# Fitting a minibinder to Lreu_0534

The surface this binder covers on UPF0297 protein Lreu_0534, from Limosilactobacillus reuteri, is mostly helical. Valine, leucine, isoleucine and tyrosine side chains offer hydrophobic patches, with polar and charged groups alongside.

Target sequence: MATNDKTMFFDFGQERQEDIKQTLKTVYESLEEKGYNPINQIVGYLLSGDPAYIPRLNDARNLIRQHERDEIIEELVRSYLKNNGETK

The starting 69-residue binder: SNLDEDSDDSDAVVARKVAFANRSIDAIRKRVGPKRFTIMIASRFRNRFRAKGKISAARMMEDLIAEIQ

Computed backbone of the complex, before any changes:
Amino acid sequence: MATNDKTMFFDFGQERQEDIKQTLKTVYESLEEKGYNPINQIVGYLLSGDPAYIPRLNDARNLIRQHERDEIIEELVRSYLKNNGETK
Amino acid sequence: SNLDEDSDDSDAVVARKVAFANRSIDAIRKRVGPKRFTIMIASRFRNRFRAKGKISAARMMEDLIAEIQ
Repeated sequence: MATNDKTMFFDFGQERQEDIKQTLKTVYESLEEKGYNPINQIVGYLLSGDPAYIPRLNDARNLIRQHERDEIIEELVRSYLKNNGETK
Repeated sequence: SNLDEDSDDSDAVVARKVAFANRSIDAIRKRVGPKRFTIMIASRFRNRFRAKGKISAARMMEDLIAEIQ
């Protein structure tokens, strides 16, 4: 099945992690563009599950809703622990 | 008829959430500091993951808490 080598890659989980990272970047930038505090709004969303904390600008609300909050939290913490383990 | 739930509520509803978050979430974060605030959030998710049986995710929250003390 030479034509399906791409379906064997790796990395639907890896691709999902990259999607979450890009989603959070877009959400953060959209909140800053609106003049809102991104931390307050993202925390509000993660604690409540209410997408109204996230604006529609740049499709940010729809993007953040494509992932479970649990997955978003796991990616945030994984990324933090990787990066801060290298920089003290 | 004004039964539109999808009318221009996105920005107005977000603005109300901003006001709420500023009065509650931001005030707590400023009072306890960002370190302790992060620990409070991580602890809540650790407990949520434990309750769901997601042991690896719960341990990740414990690692975060230990890293930032």

The structures here are computed rather than measured, as is every verdict on binding. Each variant edits the reference, meaning the best binder so far, and replaces it only by doing better.

## 1. Ile25Phe

Binder Ile25, in helix 1, rests against target Asn40 and Val43. Would a colleague be justified in expecting weaker binding from Ile25Phe?

Prediction: No, modelled binding is stronger. Phenylalanine keeps both contacts and reaches target Gly44 and Leu47. Glycine has no side chain, which probably leaves room for the ring. The edit is carried forward.

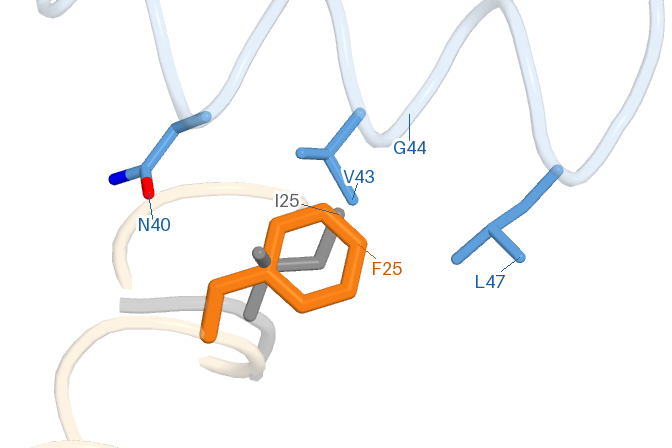
Ile25Phe, with the old side chain gray, the new one orange, and target Asn40, Val43, Gly44 and Leu47 blue. In every panel, a dashed line is a polar contact in that particular model; only those that persist from model to model count as bonds in the text.

## 2. Glu5Ser

Binder Glu5 lies in a loop with no lasting target contact. Does Glu5Ser reduce affinity?

Prediction: No, computed affinity seems steady. Serine makes a backbone hydrogen bond to target Arg65, apparently to little effect. The reference stands.

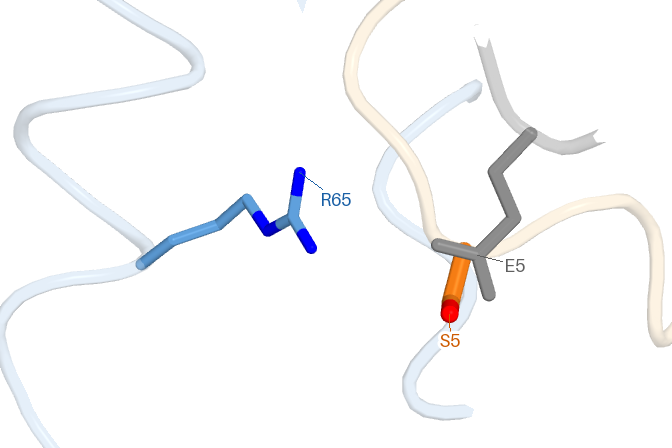
Glu5Ser near target Arg65, with the old binder overlaid on the new pose.

## 3. Val18Ala and Leu64Phe

Binder Val18, in helix 1, touches target Tyr36 and Gln41, while binder Leu64, in helix 3, meets target Val77 and Tyr80. Would Val18Ala with Leu64Phe mature affinity?

Prediction: Yes, expected affinity rises. Alanine retains only target Tyr36, and phenylalanine keeps both of leucine's partners. The ring may fill that hydrophobic patch better, or alanine may ease crowding, but their effects cannot be separated. Both join the reference.

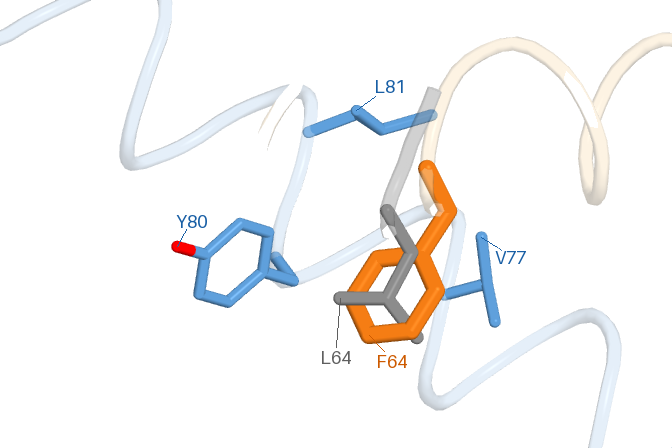
Leu64Phe with target Val77, Tyr80 and Leu81.

## 4. Asp11Glu and Glu67Val

Binder Asp11, in helix 1, forms a salt bridge with target Lys34, and binder Glu67, in helix 3, leans on target Leu81. How do Asp11Glu and Glu67Val look for binding?

Prediction: Unremarkable, with modelled binding about the same. The longer acid keeps the bridge and valine keeps the leucine contact. Neither is adopted.

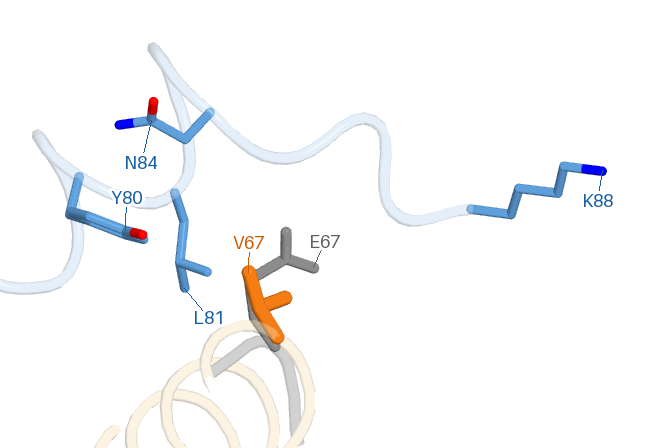
Glu67Val with target Tyr80, Leu81, Asn84 and Lys88.

## 5. Val14Trp and Phe49Arg

Binder Val14, in helix 1, sits against target Tyr36. Binder Phe49, in helix 2, covers target Asp70, Ile73 and Glu74. If we introduce Val14Trp and Phe49Arg, does binding go down?

Prediction: Yes, it is expected to drop sharply. No reliable pose emerges, so contacts cannot explain the loss. Tryptophan's bulk or a charge beside the target's isoleucine could be responsible.

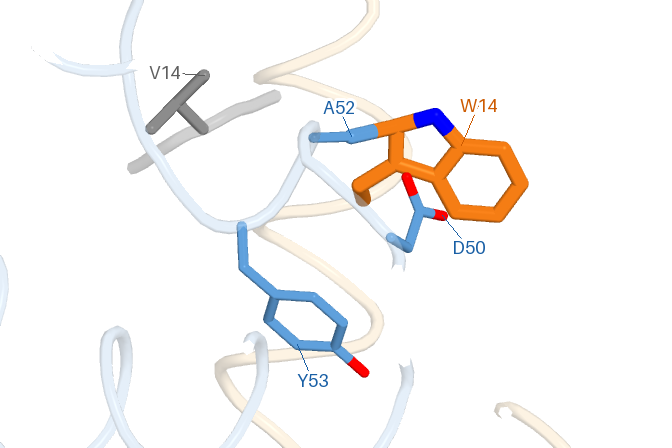
Val14Trp near target Asp50, Ala52 and Tyr53, with the old binder overlaid on the new pose.

## 6. Val14Arg and Phe49Met

The reference still has its Val14 on target Tyr36 and its Phe49 on target Asp70, Ile73 and Glu74. Is it fair to suspect that Val14Arg with Phe49Met binds more poorly?

Prediction: Yes, computed binding is far poorer. Again the binder cannot be placed with confidence. It may need the compact valine, the aromatic ring or both.

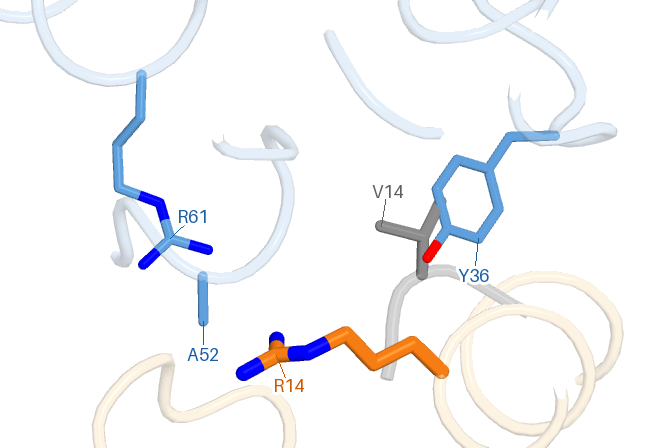
Val14Arg near target Tyr36, Ala52 and Arg61, with the old binder overlaid on the new pose.

## 7. Lys35Arg and Met60Leu

Binder Lys35, in helix 2, has no regular target partner, while binder Met60, in helix 3, contacts target Glu74, Val77 and Arg78. Do Lys35Arg and Met60Leu reduce affinity?

Prediction: No, computed affinity seems to increase slightly. Arginine finds no stable partner either, and leucine keeps methionine's neighbors. Its lower flexibility might help, but the contacts do not explain the gain. Both edits are kept.

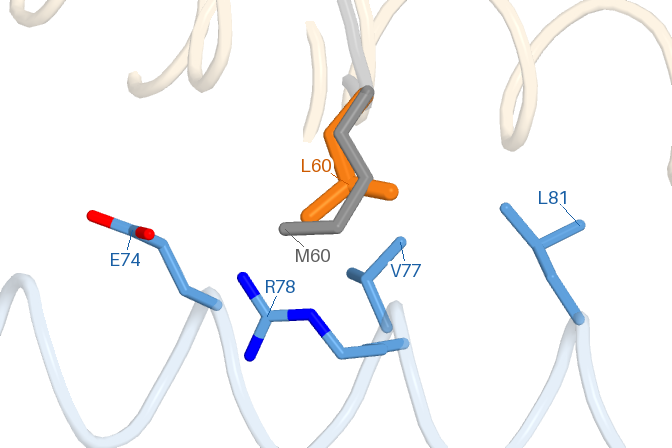
Met60Leu with target Glu74, Val77, Arg78 and Leu81.

## 8. Ser56Arg and Glu67Val

In binder helix 3, Ser56 makes no persistent target contact and Glu67 touches target Leu81. Would Ser56Arg with Glu67Val count as affinity-maturing?

Prediction: No, expected affinity stays flat. Arginine remains unengaged and valine preserves the leucine contact, again suggesting that this spot needs no acid. The reference is unchanged.

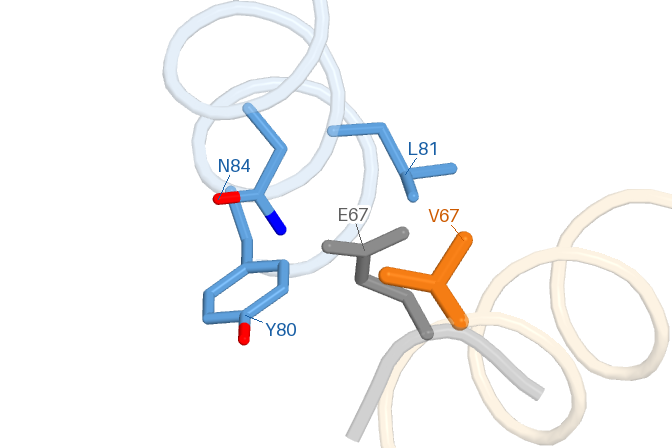
Glu67Val beside target Tyr80, Leu81 and Asn84.

## 9. Ala15Val

Binder Ala15, in helix 1, only grazes target Tyr36. How does Ala15Val look?

Prediction: Neutral, with little change in modelled binding. Valine also just brushes the tyrosine, so its extra carbons probably bury little surface. Alanine stays.

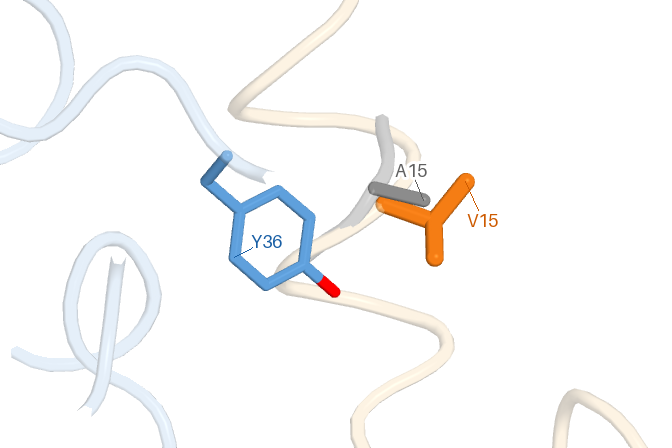
Ala15Val beside target Tyr36.

## 10. Val14Phe and Ile41Trp

Binder Val14 contacts target Tyr36, and binder Ile41, in helix 2, contacts target Val43. So with Val14Phe and Ile41Trp, does binding go down?

Prediction: Yes, computed binding falls steeply. Phenylalanine touches target Leu31, Lys34, Tyr36, Tyr53, Ile54 and Pro55, and tryptophan meets target Leu47 and Ile73. However, binder Phe45 loses target Leu46, binder Phe49 loses target Ile73, and binder Lys54 loses its salt bridge to target Asp70. One or both new rings may push the binder out of its fit.

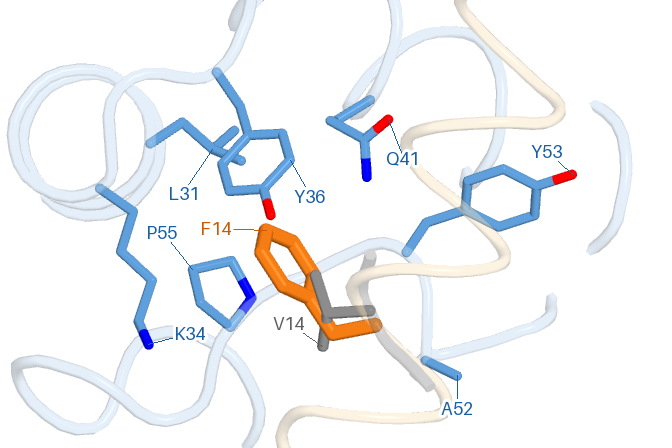
Val14Phe among target Leu31, Lys34, Tyr36, Tyr53 and Pro55.

## 11. Phe25Lys and Leu60Met

Binder Phe25 covers target Asn40, Val43, Gly44 and Leu47, and binder Leu60 meets target Glu74, Val77 and Arg78. Is it true that Phe25Lys with Leu60Met weakens binding?

Prediction: Yes, modelled binding is much weaker, with no dependable pose. Earlier references carry that methionine, so the likelier cause is lysine's charge on a largely nonpolar patch.

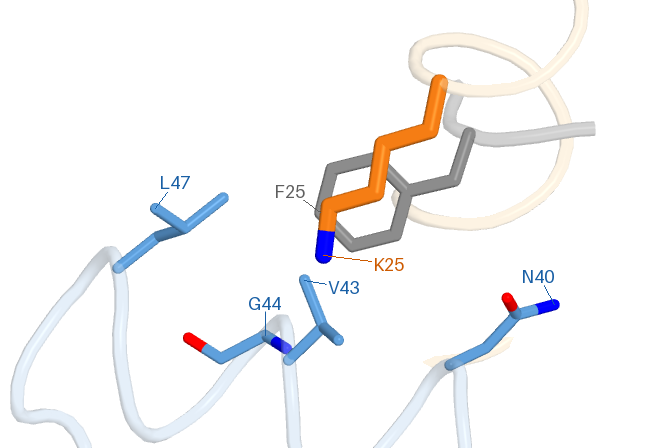
Phe25Lys with target Asn40, Val43, Gly44 and Leu47.

## 12. Ala18Tyr and Asp26Gln

In helix 1, binder Ala18 touches target Tyr36 and binder Asp26 hydrogen-bonds to target Asn40. Do Ala18Tyr and Asp26Gln reduce affinity?

Prediction: Yes, computed affinity seems to decrease greatly. Tyrosine adds target Asn37 and Gln41, and glutamine keeps the hydrogen bond. Yet binder Ala21 and Asn22 lose their contacts with target Asn40, and binder Phe25 leaves target Leu47. Tyrosine may wedge the helix away, though glutamine could contribute.

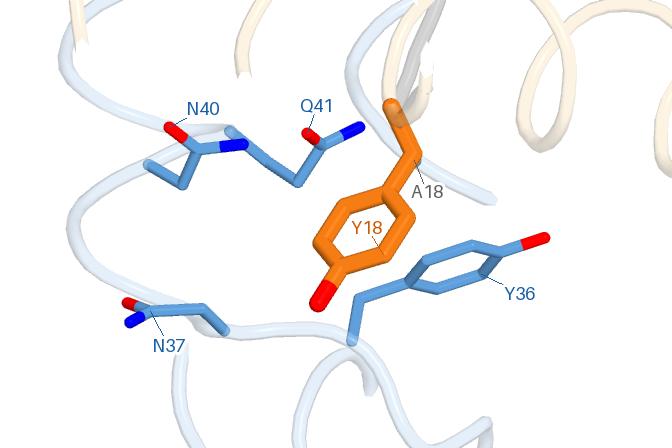
Ala18Tyr with target Tyr36, Asn37, Asn40 and Gln41.

## 13. Asp9Glu and Asp63Asn

Binder Asp9, in a loop, skims target Arg56, and binder Asp63, in helix 3, scarcely reaches target Leu81. Would Asp9Glu with Asp63Asn mature affinity?

Prediction: No, expected affinity stays level. Glutamate has no lasting contact and asparagine remains marginal, suggesting that both positions are peripheral. Neither edit is kept.

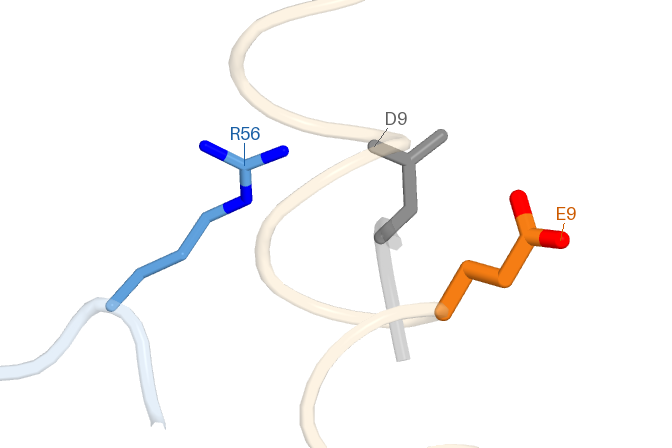
Asp9Glu near target Arg56.

## 14. Phe20Met

Binder Phe20, in helix 1, makes glancing contact with target Tyr53. How does Phe20Met look for binding?

Prediction: Uneventful, with comparable modelled binding. Methionine settles on no target residue, so the ring apparently adds little. The reference stands.

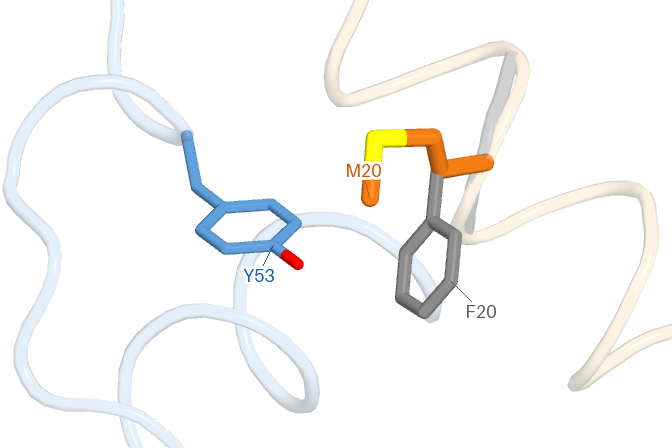
Phe20Met near target Tyr53.

## 15. Met61Leu and Glu67Arg

In helix 3, binder Met61 touches target Val77 and binder Glu67 touches target Leu81. If we make Met61Leu and Glu67Arg, does binding drop?

Prediction: No, it is expected to hold steady. Both contacts survive. Arginine adds a hydrogen bond to the backbone of target Asn84 but meets the like charge of target Lys88, while binder Arg48 loses its bridge to target Asp70. Gains and losses may cancel, and neither edit is adopted.

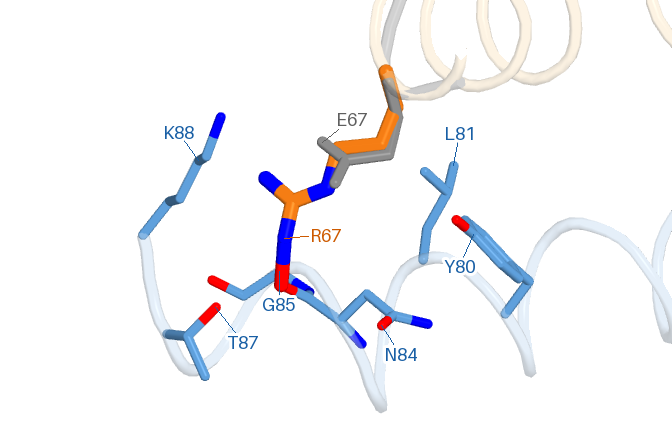
Glu67Arg with target Tyr80, Leu81, Asn84 and Lys88.

## 16. Phe25Thr

Binder Phe25 spans target Asn40, Val43, Gly44 and Leu47. If a colleague expects poorer binding from Phe25Thr, should we agree?

Prediction: Yes, computed binding is far poorer. Threonine reaches only target Asn40, and binder Asp26 loses its hydrogen bond to that residue. A short, polar side chain probably leaves the patch poorly covered.

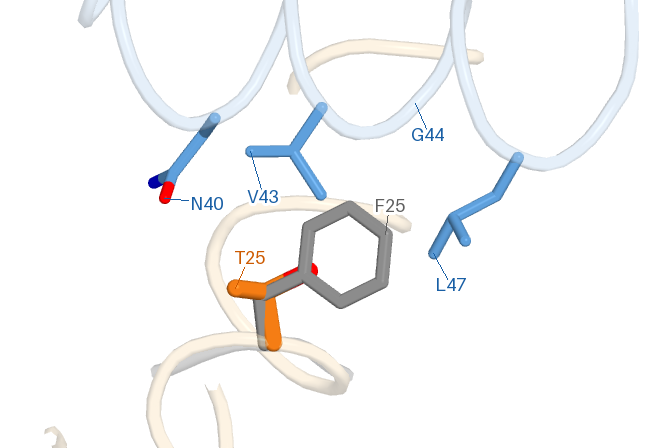
Phe25Thr with target Asn40, Val43, Gly44 and Leu47.

## 17. Phe25Leu

Phe25Leu replaces the same ring, over the same patch, with an aliphatic side chain. Does it reduce affinity?

Prediction: Yes, modelled affinity seems to decrease, though less than with threonine. Leucine holds target Asn40 and Val43 but misses target Gly44 and Leu47, like the starting isoleucine. Reach and shape appear to matter alongside hydrophobicity.

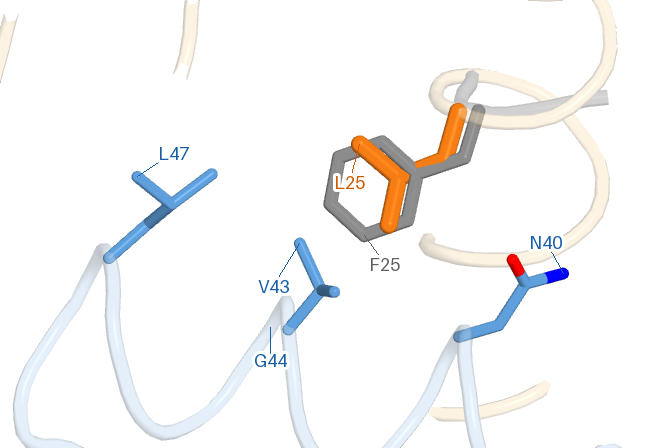
Phe25Leu with target Asn40, Val43, Gly44 and Leu47.

## 18. Arg29Glu

Binder Arg29, in helix 1, hydrogen-bonds to target Asn40. Would Arg29Glu be an affinity-maturing edit?

Prediction: No, it severely erodes expected affinity. Glutamate makes no stable target contact, and binder Lys54 loses its bridge to target Asp70. Being shorter and unable to donate a hydrogen bond, the new side chain probably cannot stand in for arginine. The reversed charge may also matter.

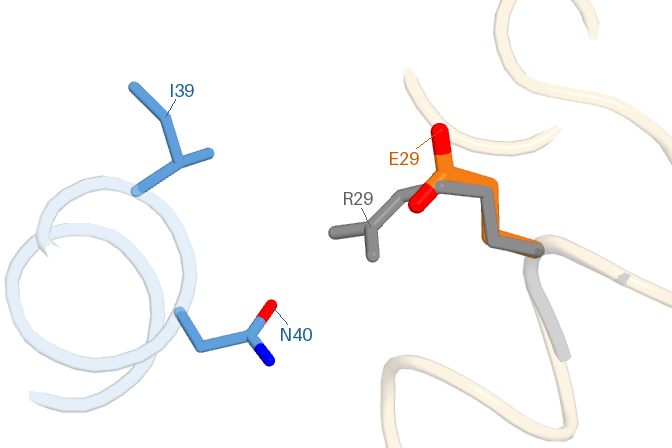
Arg29Glu near target Ile39 and Asn40.

## 19. Asp9Tyr and Lys17Trp

Binder Asp9 lightly touches target Arg56. Binder Lys17, in helix 1, forms a salt bridge with target Asp50 and lies against target Ala52 and Tyr53. How do Asp9Tyr and Lys17Trp look?

Prediction: Poor, as modelled binding deteriorates badly. Tyrosine gains target Pro51 and Ala52, plus a backbone hydrogen bond to target Arg61. Tryptophan keeps lysine's neighbors but cannot form the salt bridge. That loss is a plausible cause, although neither edit is tested alone.

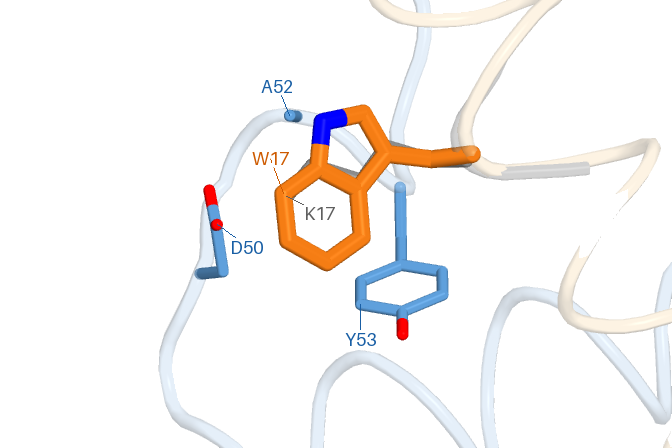
Lys17Trp with target Asp50, Ala52 and Tyr53.

## What this target wants

The best design is variant 7, which carries Val18Ala, Ile25Phe, Lys35Arg, Met60Leu and Leu64Phe. It is predicted to bind far better than the start, with a confidently modelled interface.

Its sequence: SNLDEDSDDSDAVVARKAAFANRSFDAIRKRVGPRRFTIMIASRFRNRFRAKGKISAARLMEDFIAEIQ

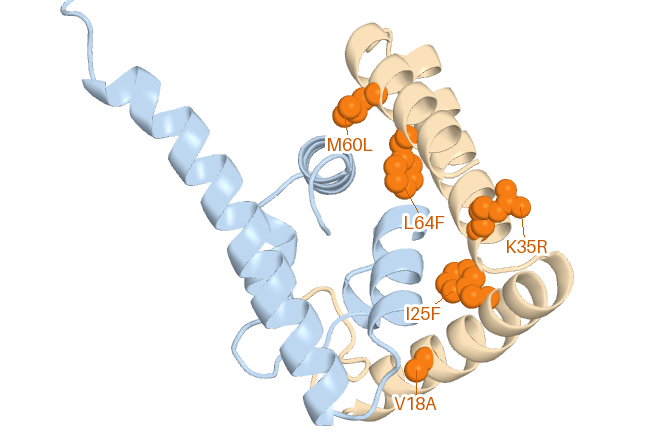
The final complex, with the target pale blue, the binder pale orange and side chains that differ from the start as orange spheres.

Most clearly, the predictions favor phenylalanine at binder position 25, reaching target Gly44 and Leu47 where isoleucine, leucine and threonine fall short. Beside it, binder Asn22, Asp26 and Arg29 hydrogen-bond to target Asn40, and the arginine should not be traded for glutamate.

The favored design also lays hydrophobic side chains along the target's helices. Binder Ile41, Phe45 and Phe49 cover target Val43, Leu46 and Ile73, while binder Leu60, Met61, Phe64 and Ile68 cover target Val77 and Tyr80. Opposite charges complete the interface, pairing binder Asp11 with target Lys34, binder Lys17 with target Asp50, and binder Arg48, Lys52 and Lys54 with target Asp70.

On the less certain evidence of paired edits, the predictions favor small side chains at binder positions 14 and 18, and keeping binder Lys17, Ile41 and Phe49. The edits at binder positions 5, 15, 20, 63 and 67 make little difference. Avoid bulk that gains new contacts at the expense of established ones.